Side-chain replacements in a minibinder against NADH-quinone oxidoreductase subunit E

The target is NADH-quinone oxidoreductase subunit E.

Target sequence: MSDRNSTTKLLPLPLPEDRAGRMVLVAMRRMAAHGIRDAHAAMVMLDLFGARFRRPLVLLRAFMVEFARASQRSIKVAPCCSLRMTEDEGKLLDALRFAASEPALAEDLLARLSGSPCVCEPLSAAAVFGRALEEWELARV

Starting binder sequence: SPDEVVHGTDEYGQPMILYIWLDENGEVVGYSLEPEPDPDFDPDAPPDPDPDDPDGPDFWERNRLRNSTPEDILAV

The predicted pose of the binder on its target:
């Protein structure tokens, strides 16, 4: 059985409990596998953010590119339909969540994930994206 | 006739269009992701290279992300 839900070596983490986290994860998975211009990733961002989707899409693309440029380590990304996450994906999502509110924590996550002593560019992109996500969450109430 | 469009690609690098319909308040009321018509399409041309194994995870797709340009980031 190649799809082993109990196999923690490859996919140790459950999906995010929140819809926004799950949808951002799908967008990142699509971009990682197929490039930042992947149309499905754009559709996912549209579905999440509605008419104001373009700015968070651009910010997420910038994060993906800046992190990929900074990283000295291979980053494991699951197929977009996977019902669990890799450790790397968990760190990426946590970095995005904490970059605006707890930048020291996000910086540490990105540094450990990337194996790089300098993650200022991806951290900056993560912080701007995280603020955009926060603004969207506050507006939709 | 859609109100807005976004150009992009599918998993094989083929052009796609995301069509967006808005109501009078600017809220999204519908969308559709379709192949972009290609008037220069050559059915005899070899297809673009297939992406790596679509069933499994890979490393940032062979650093494809690293080679992205500012134009790619802003293409919305």
């Amino acid at each position: 059985m190649s799809d082993r839900n109990s196999t923690t070596k490859l996919l140790p983490l459950p999906l995010p409990e929140d819809r926004a986290g799950r949808m951002v994860l799908v967008a990142m998975r699509r971009m990682a596998a197929h490039g930042i211009r992947d149309a499905h990733a754009a559709m996912v961002m549209l579905d999440l953010f509605g008419a104001r989707f373009r700015r968070p899409l651009v910010l997420l693309r910038a994060f993906m590119v800046e992190f990929a440029r900074a990283s000295q380590r291979s980053i494991k990304v699951a197929p977009c339909c996977s019902l669990r996450m890799t450790e790397d994906e968990g760190k990426l999502l946590d970095a995005l969540r904490f970059a605006a509110s707890e930048p020291a924590l996000a910086e540490d996550l990105l540094a450990r994930l990337s194996g790089s002593p300098c993650v200022c560019e991806p951290l900056s992109a993560a912080a701007v994206f995280g603020r955009a996500l926060e603004e969207w969450e506050l507006a939709r109430v | 006739s859609p109100d807005e469009v976004v150009h992009g690609t599918d998993e094989y690098g083929q052009p796609m269009i995301l069509y967006i319909w808005l109501d009078e308040n600017g809220e999204v009321v519908g969308y559709s992701l379709e192949p972009e018509p290609d008037p220069d399409f050559d059915p005899d041309a070899p297809p673009d290279p297939d992406p790596d194994d679509p069933d499994g995870p890979d490393f940032w797709e062979r650093n494809r992300l690293r080679n992205s340009t500012p134009e790619d980031i802003l293409a919305v």

All structures and changes in binding described here are computed predictions, not laboratory measurements.

Trial 1 makes two replacements in the binder, V28->L and L33->V. V28 lies in a loop against target G50 and A51, and L33, on the third strand, rests on target A39, H40 and M43. The result is a large predicted loss, so the starting design remains the parent. The variant cannot be placed reliably on the target. Leucine may crowd the loop, or valine may fall short of the target helix, but the two effects cannot be separated.

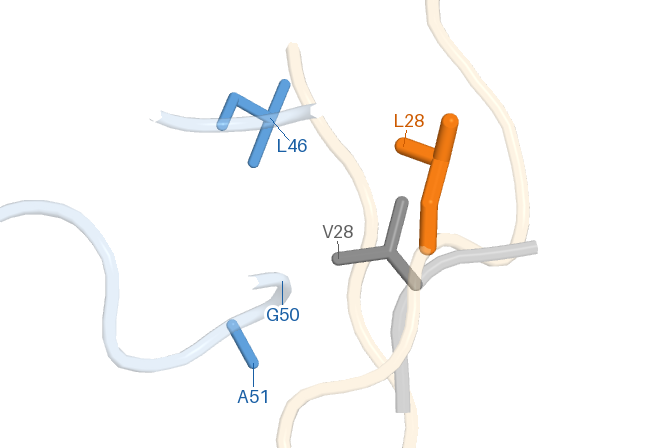
V28->L laid onto the parent's pose, with the old side chain in gray, the new one in orange, and target L46, G50 and A51 in blue. Dashes in these pictures mark polar contacts in a single prediction; some don't hold up in repeat predictions, and the text doesn't count them.

Trial 2 changes the first strand with E4->Q and V6->L. E4 forms a salt bridge with target R54, and V6 touches target F53. The pair is computed to be favorable and is carried forward. Q4 holds target R54 through a hydrogen bond, while L6 reaches target A42 as well as F53. The longer leucine plausibly covers this hydrophobic patch better, although either replacement could account for the gain.

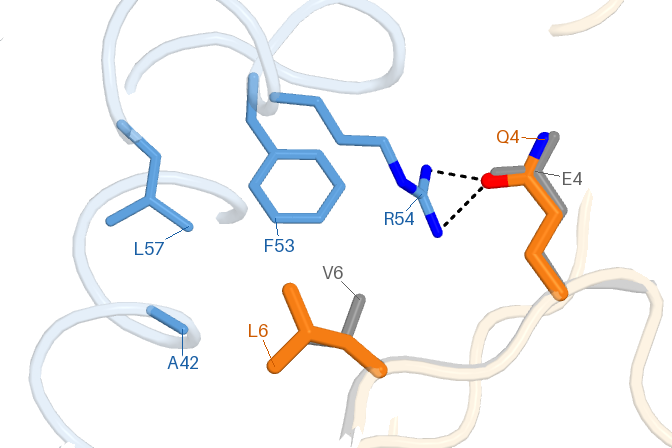
E4->Q and V6->L with target A42, F53, R54 and L57.

Trial 3 combines L33->F with E61->I. In the parent, L33 contacts target A39 and M43, and the loop residue E61 only grazes target A32, A33 and H34. The calculation strongly disfavors this variant, and it is dropped. No dependable bound structure emerges. The ring may be too bulky for the helix face, or the β-branched isoleucine may distort the loop.

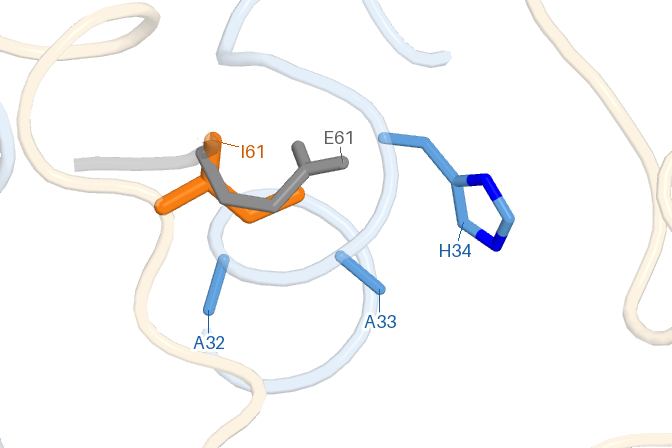
E61->I with target A32, A33 and H34.

Trial 4 introduces R66->V and V76->W. R66, in the binder's first helix, lies against target A68 and R69 and hydrogen bonds to the target backbone at A68 and S71. The terminal V76 sits among target R54, L57 and V58. This variant is a far poorer predicted binder, and the parent stands. V66 stays in place but loses the bonds to target A68 and S71, while W76 touches only target R54. Binder H7 also loses its backbone hydrogen bond with target R37. Both replacements give up contacts, so either may contribute.

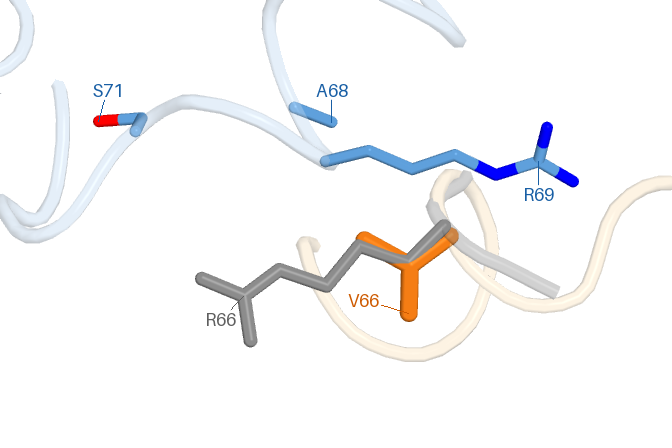
R66->V with target A68, R69 and S71.

Trial 5 tests L6->M and L65->I. L6 covers target A42 and F53, and L65, in the first helix, touches target A68. The pair is computed to be unfavorable and is not kept. Yet both residues gain neighbors: M6 adds target L57, and I65 adds target A32, I36, M64 and V65. The cost may lie elsewhere, since binder V76 leaves target L57 and V58, and binder H7 again loses its bond with target R37.

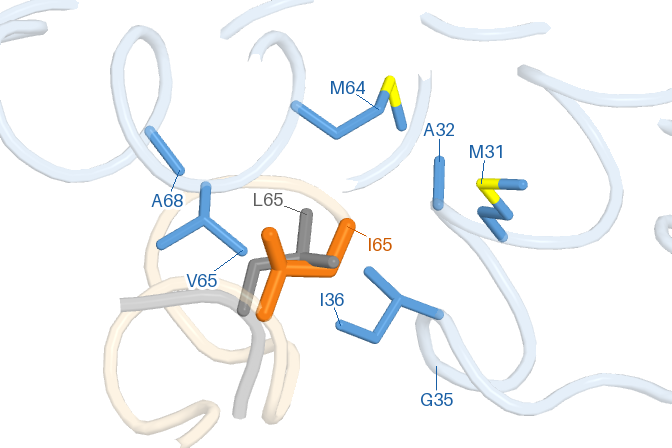
L65->I with target A32, I36, M64, V65 and A68.

Trial 6 makes the single replacement S68->Y. This loop serine lies against target I36 and V65 and makes a backbone hydrogen bond with target R69. A predicted loss follows, and serine stays. Tyrosine keeps both hydrophobic neighbors but loses the hydrogen bond, while binder R64 parts from target H34 and binder L65 from target A68. The large ring probably displaces the adjoining binder helix.

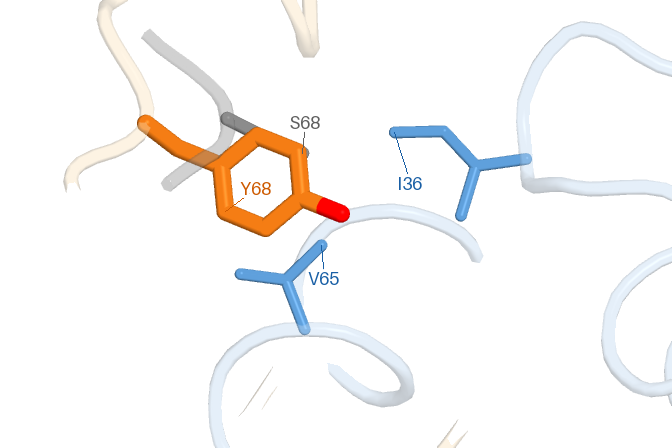
S68->Y with target I36 and V65, the parent laid onto the variant's pose.

Trial 7 turns to the second strand with I20->N. The isoleucine contacts target L46 and F53. The change is computed to be highly unfavorable and is discarded. The calculation finds no trustworthy pose for the variant. Asparagine is similar in size to isoleucine but polar, and burying its amide without hydrogen-bond partners is costly, so position 20 is probably a hydrophobic anchor.

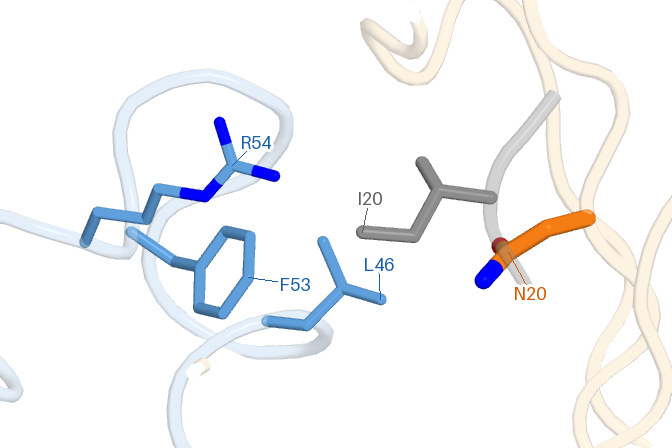
I20->N with target L46, F53 and R54.

Trial 8 makes S68->V, at the serine beside target I36, V65 and R69. The variant is a poorer predicted binder, leaving the parent unchanged. Valine preserves the serine's contacts, including the backbone hydrogen bond. However, binder R64 loses its bond to target H34, as it does with tyrosine, and binder D72 and V76 lose touch with target I36 and L57, respectively. Both results suggest that a larger side chain here unsettles neighboring contacts.

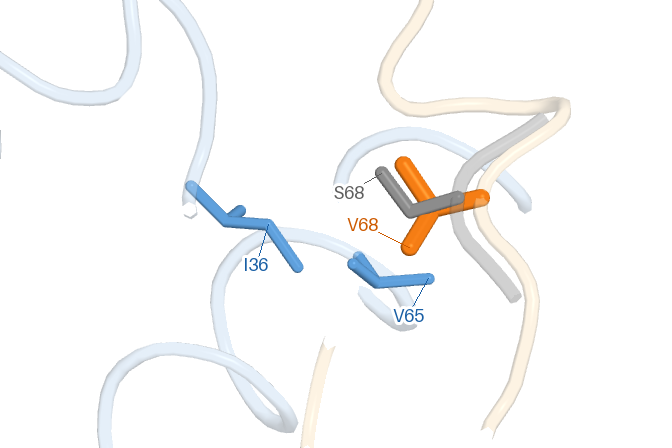
S68->V with target I36 and V65.

Trial 9 places Y31->R on the third strand. The tyrosine lies across target M43, L46 and D47 and hydrogen bonds to the aspartate. The replacement is favored by the calculation, and the variant becomes the parent. Arginine still touches target M43 and L46 and now forms a salt bridge with D47. Its aliphatic stem and charged tip appear to suit a hydrophobic patch with an acidic edge.

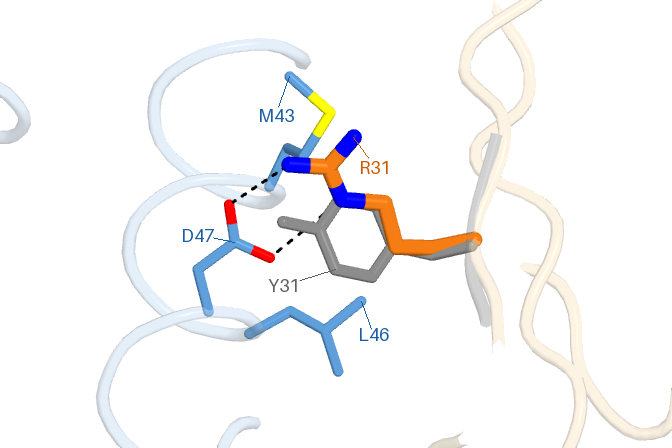
Y31->R with target M43, L46 and D47.

Trial 10 pairs R31->Q with R66->L. R31 has the contacts just described, and R66 rests on target A68 and R69, with hydrogen bonds to both. The predicted loss is large, and both arginines are retained. Q31 touches only target L46, giving up the salt bridge. L66 keeps its neighbors but neither hydrogen bond, and binder S68 loses its hold on target V65 and R69. Lost polar contacts at either site could be responsible.

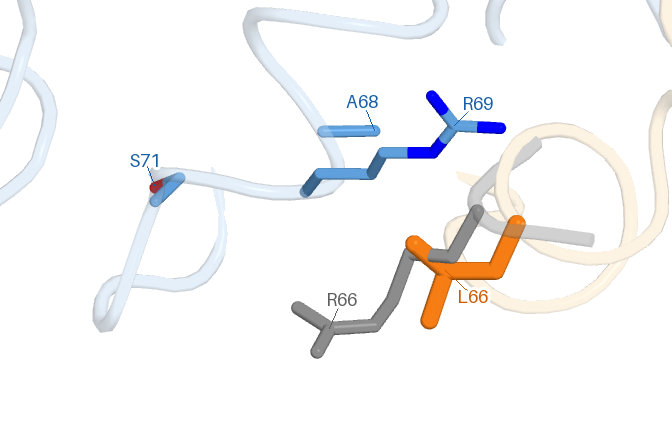
R66->L with target A68, R69 and S71.

Trial 11 applies R64->L and I73->L. R64, in the first helix, lies along target H34 and G35 and bonds to the target backbone at A33 and H34. I73, in the second helix, nestles among target I36, R61, A62 and V65. The pair is disfavored by the calculation and set aside. The binder shifts on the target, leaving L64 loosely near target A68 and R73 to I75, and L73 against target K76 and A78. At least one of the original residues probably helps fix the pose.

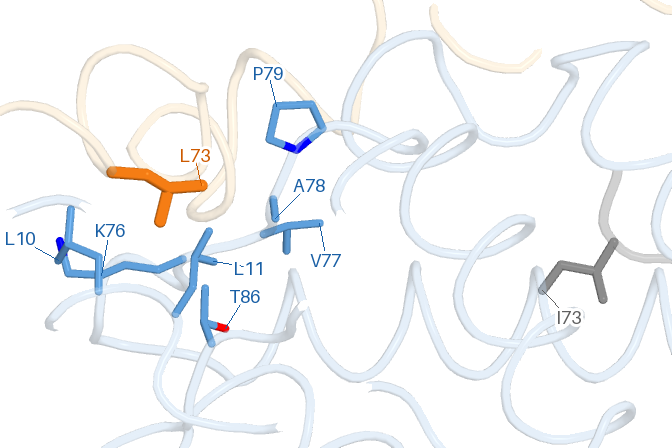
I73->L with target L10, L11, K76 to P79 and T86, the parent laid onto the variant's pose.

Trial 12 consists of V5->E and R66->Q. V5, on the first strand, makes a backbone hydrogen bond with target R54, and R66 engages target A68 and R69. Predicted binding is essentially unchanged, so the parent is kept. E5 only brushes target R54. Q66 loses the bond to target A68 but keeps both neighbors and the backbone bond with target R69. Arginine thus seems dispensable here, unless E5 masks a loss.

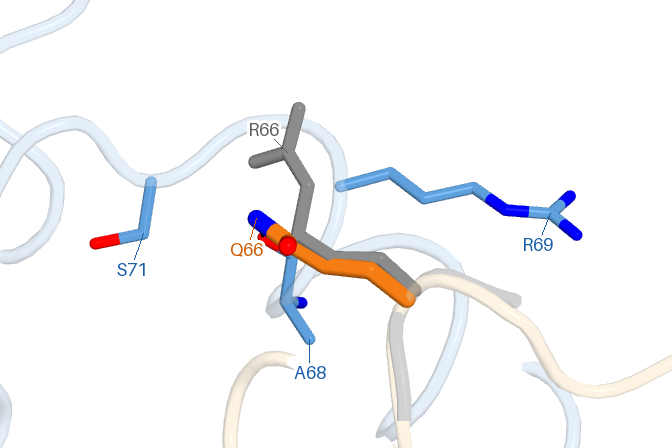
R66->Q with target A68, R69 and S71.

Trial 13 adds a hydroxyl group through F59->Y. The phenylalanine sits in a loop and touches target V77. The change is computed to be about neutral and is not adopted. Tyrosine lies against target S74 and K76 instead, and binder W60 picks up target L92. One set of contacts is apparently traded for another of similar worth.

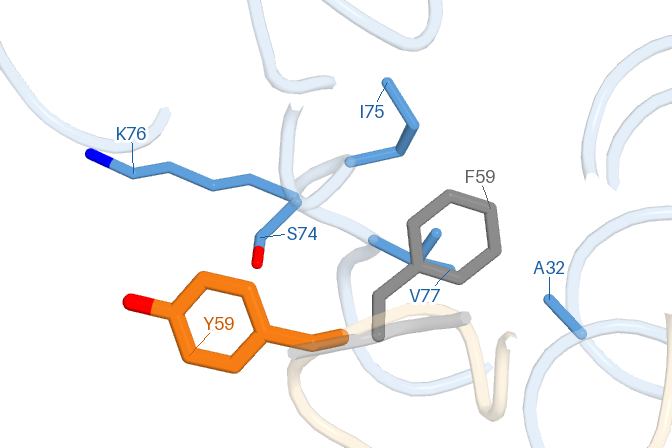
F59->Y with target A32 and S74 to V77.

Trial 14 makes E61->N in the same loop, where the glutamate has only a glancing contact with target A32. This brings a predicted gain, and N61 joins the parent. Its backbone hydrogen bonds to that of target A32, and the backbone of binder W60 pairs with that of target I75. Because the new bonds involve the main chain, asparagine probably acts by permitting a better-fitting loop conformation.

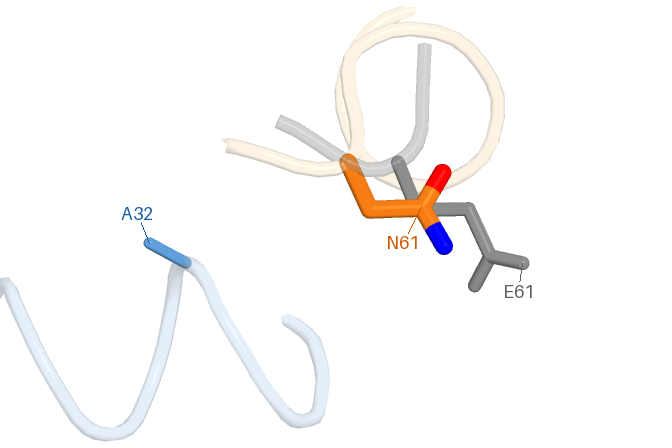
E61->N with target A32.

Trial 15 alters the loop with D58->S and F59->D. D58 is only loosely in touch with target I75, K76 and V77, and F59 now rests on target S74. The variant is a better predicted binder and takes over as the parent. S58 pairs backbone to backbone with target V77, while D59 hydrogen bonds to target S74 and forms a salt bridge with target K76. Binder P57 also gains contact with target L11 and T86. Short polar residues seem to match this target loop, though the share of each replacement is unknown.

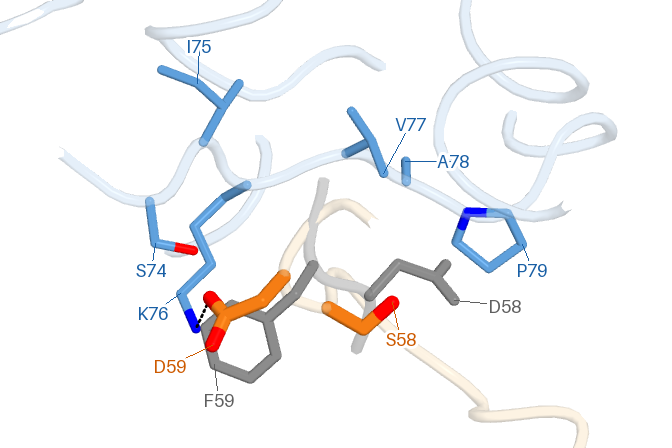
D58->S and F59->D with target S74 to P79.

Trial 16 makes H7->A on the first strand, where the histidine has a backbone hydrogen bond with target R37. The calculation disfavors the change, and H7 remains. Alanine makes no lasting contact, and the effect spreads: binder Q4 loses its bond to target R54, binder L6 leaves target A42, and binder E11 loses its salt bridge with target R30. New contacts from binder P43 and D44 to target R19 evidently do not compensate. Histidine may help hold the whole strand in position.

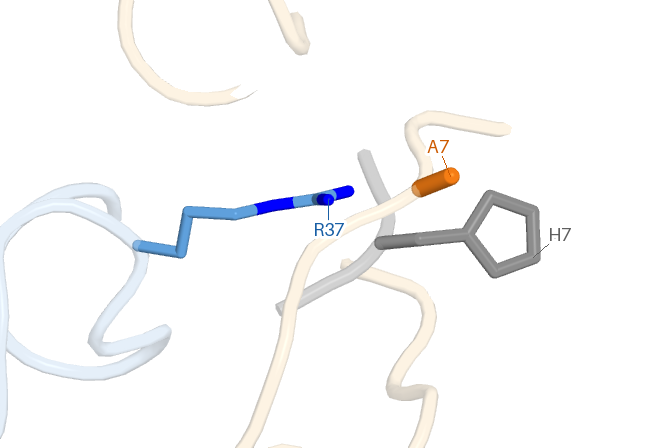
H7->A with target R37.

Trial 17 examines R31->K. The arginine touches target M43 and L46 and pairs with target D47. There is no appreciable predicted change, and arginine stays. Lysine reproduces both the hydrophobic contacts and the salt bridge, which suggests that a positive charge on a long stem matters more than the particular end group.

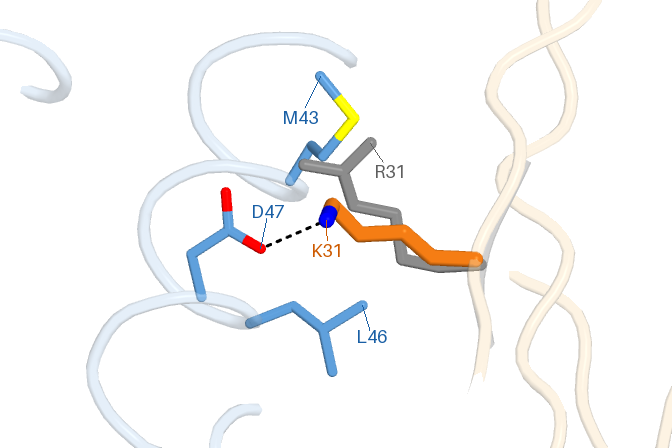
R31->K with target M43, L46 and D47.

The best design carries E4->Q, V6->L, Y31->R, D58->S, F59->D and E61->N. It is a far better predicted binder than the starting design, and its interface is modelled with confidence.

Final binder sequence: SPDQVLHGTDEYGQPMILYIWLDENGEVVGRSLEPEPDPDFDPDAPPDPDPDDPDGPSDWNRNRLRNSTPEDILAV

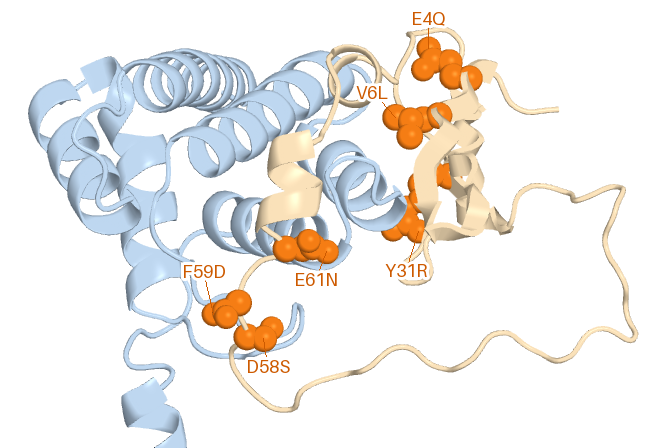
The final complex, with the target in pale blue, the binder in pale orange, and the side chains that differ from the start as orange spheres.

The predictions favor a binder whose strands present a hydrophobic face to target A39, A42, M43, L46 and F53. Binder L6, M16, L18, I20 and L33 supply this face, with the clearest evidence at position 20, where a polar amide brings a large predicted loss. At its rim, the calculation prefers arginine or lysine at binder position 31, opposite target D47, and histidine over alanine at position 7, beside target R37.

In the binder loop from 58 to 61, the predictions favor short polar residues around W60: serine and asparagine that pair through the backbone with target V77 and A32, and aspartate facing target S74 and K76. Farther along, they favor a small serine at binder position 68 over valine or tyrosine, while position 66 appears to accept either arginine or glutamine. Binder V28, L33, R64, L65, I73 and V76 are best retained, and hydrophobic residues at 61 and 66 avoided, although that evidence comes only from paired replacements. Added bulk or extra local contacts bring no predicted gain when they loosen the contacts that hold the rest of the binder in place.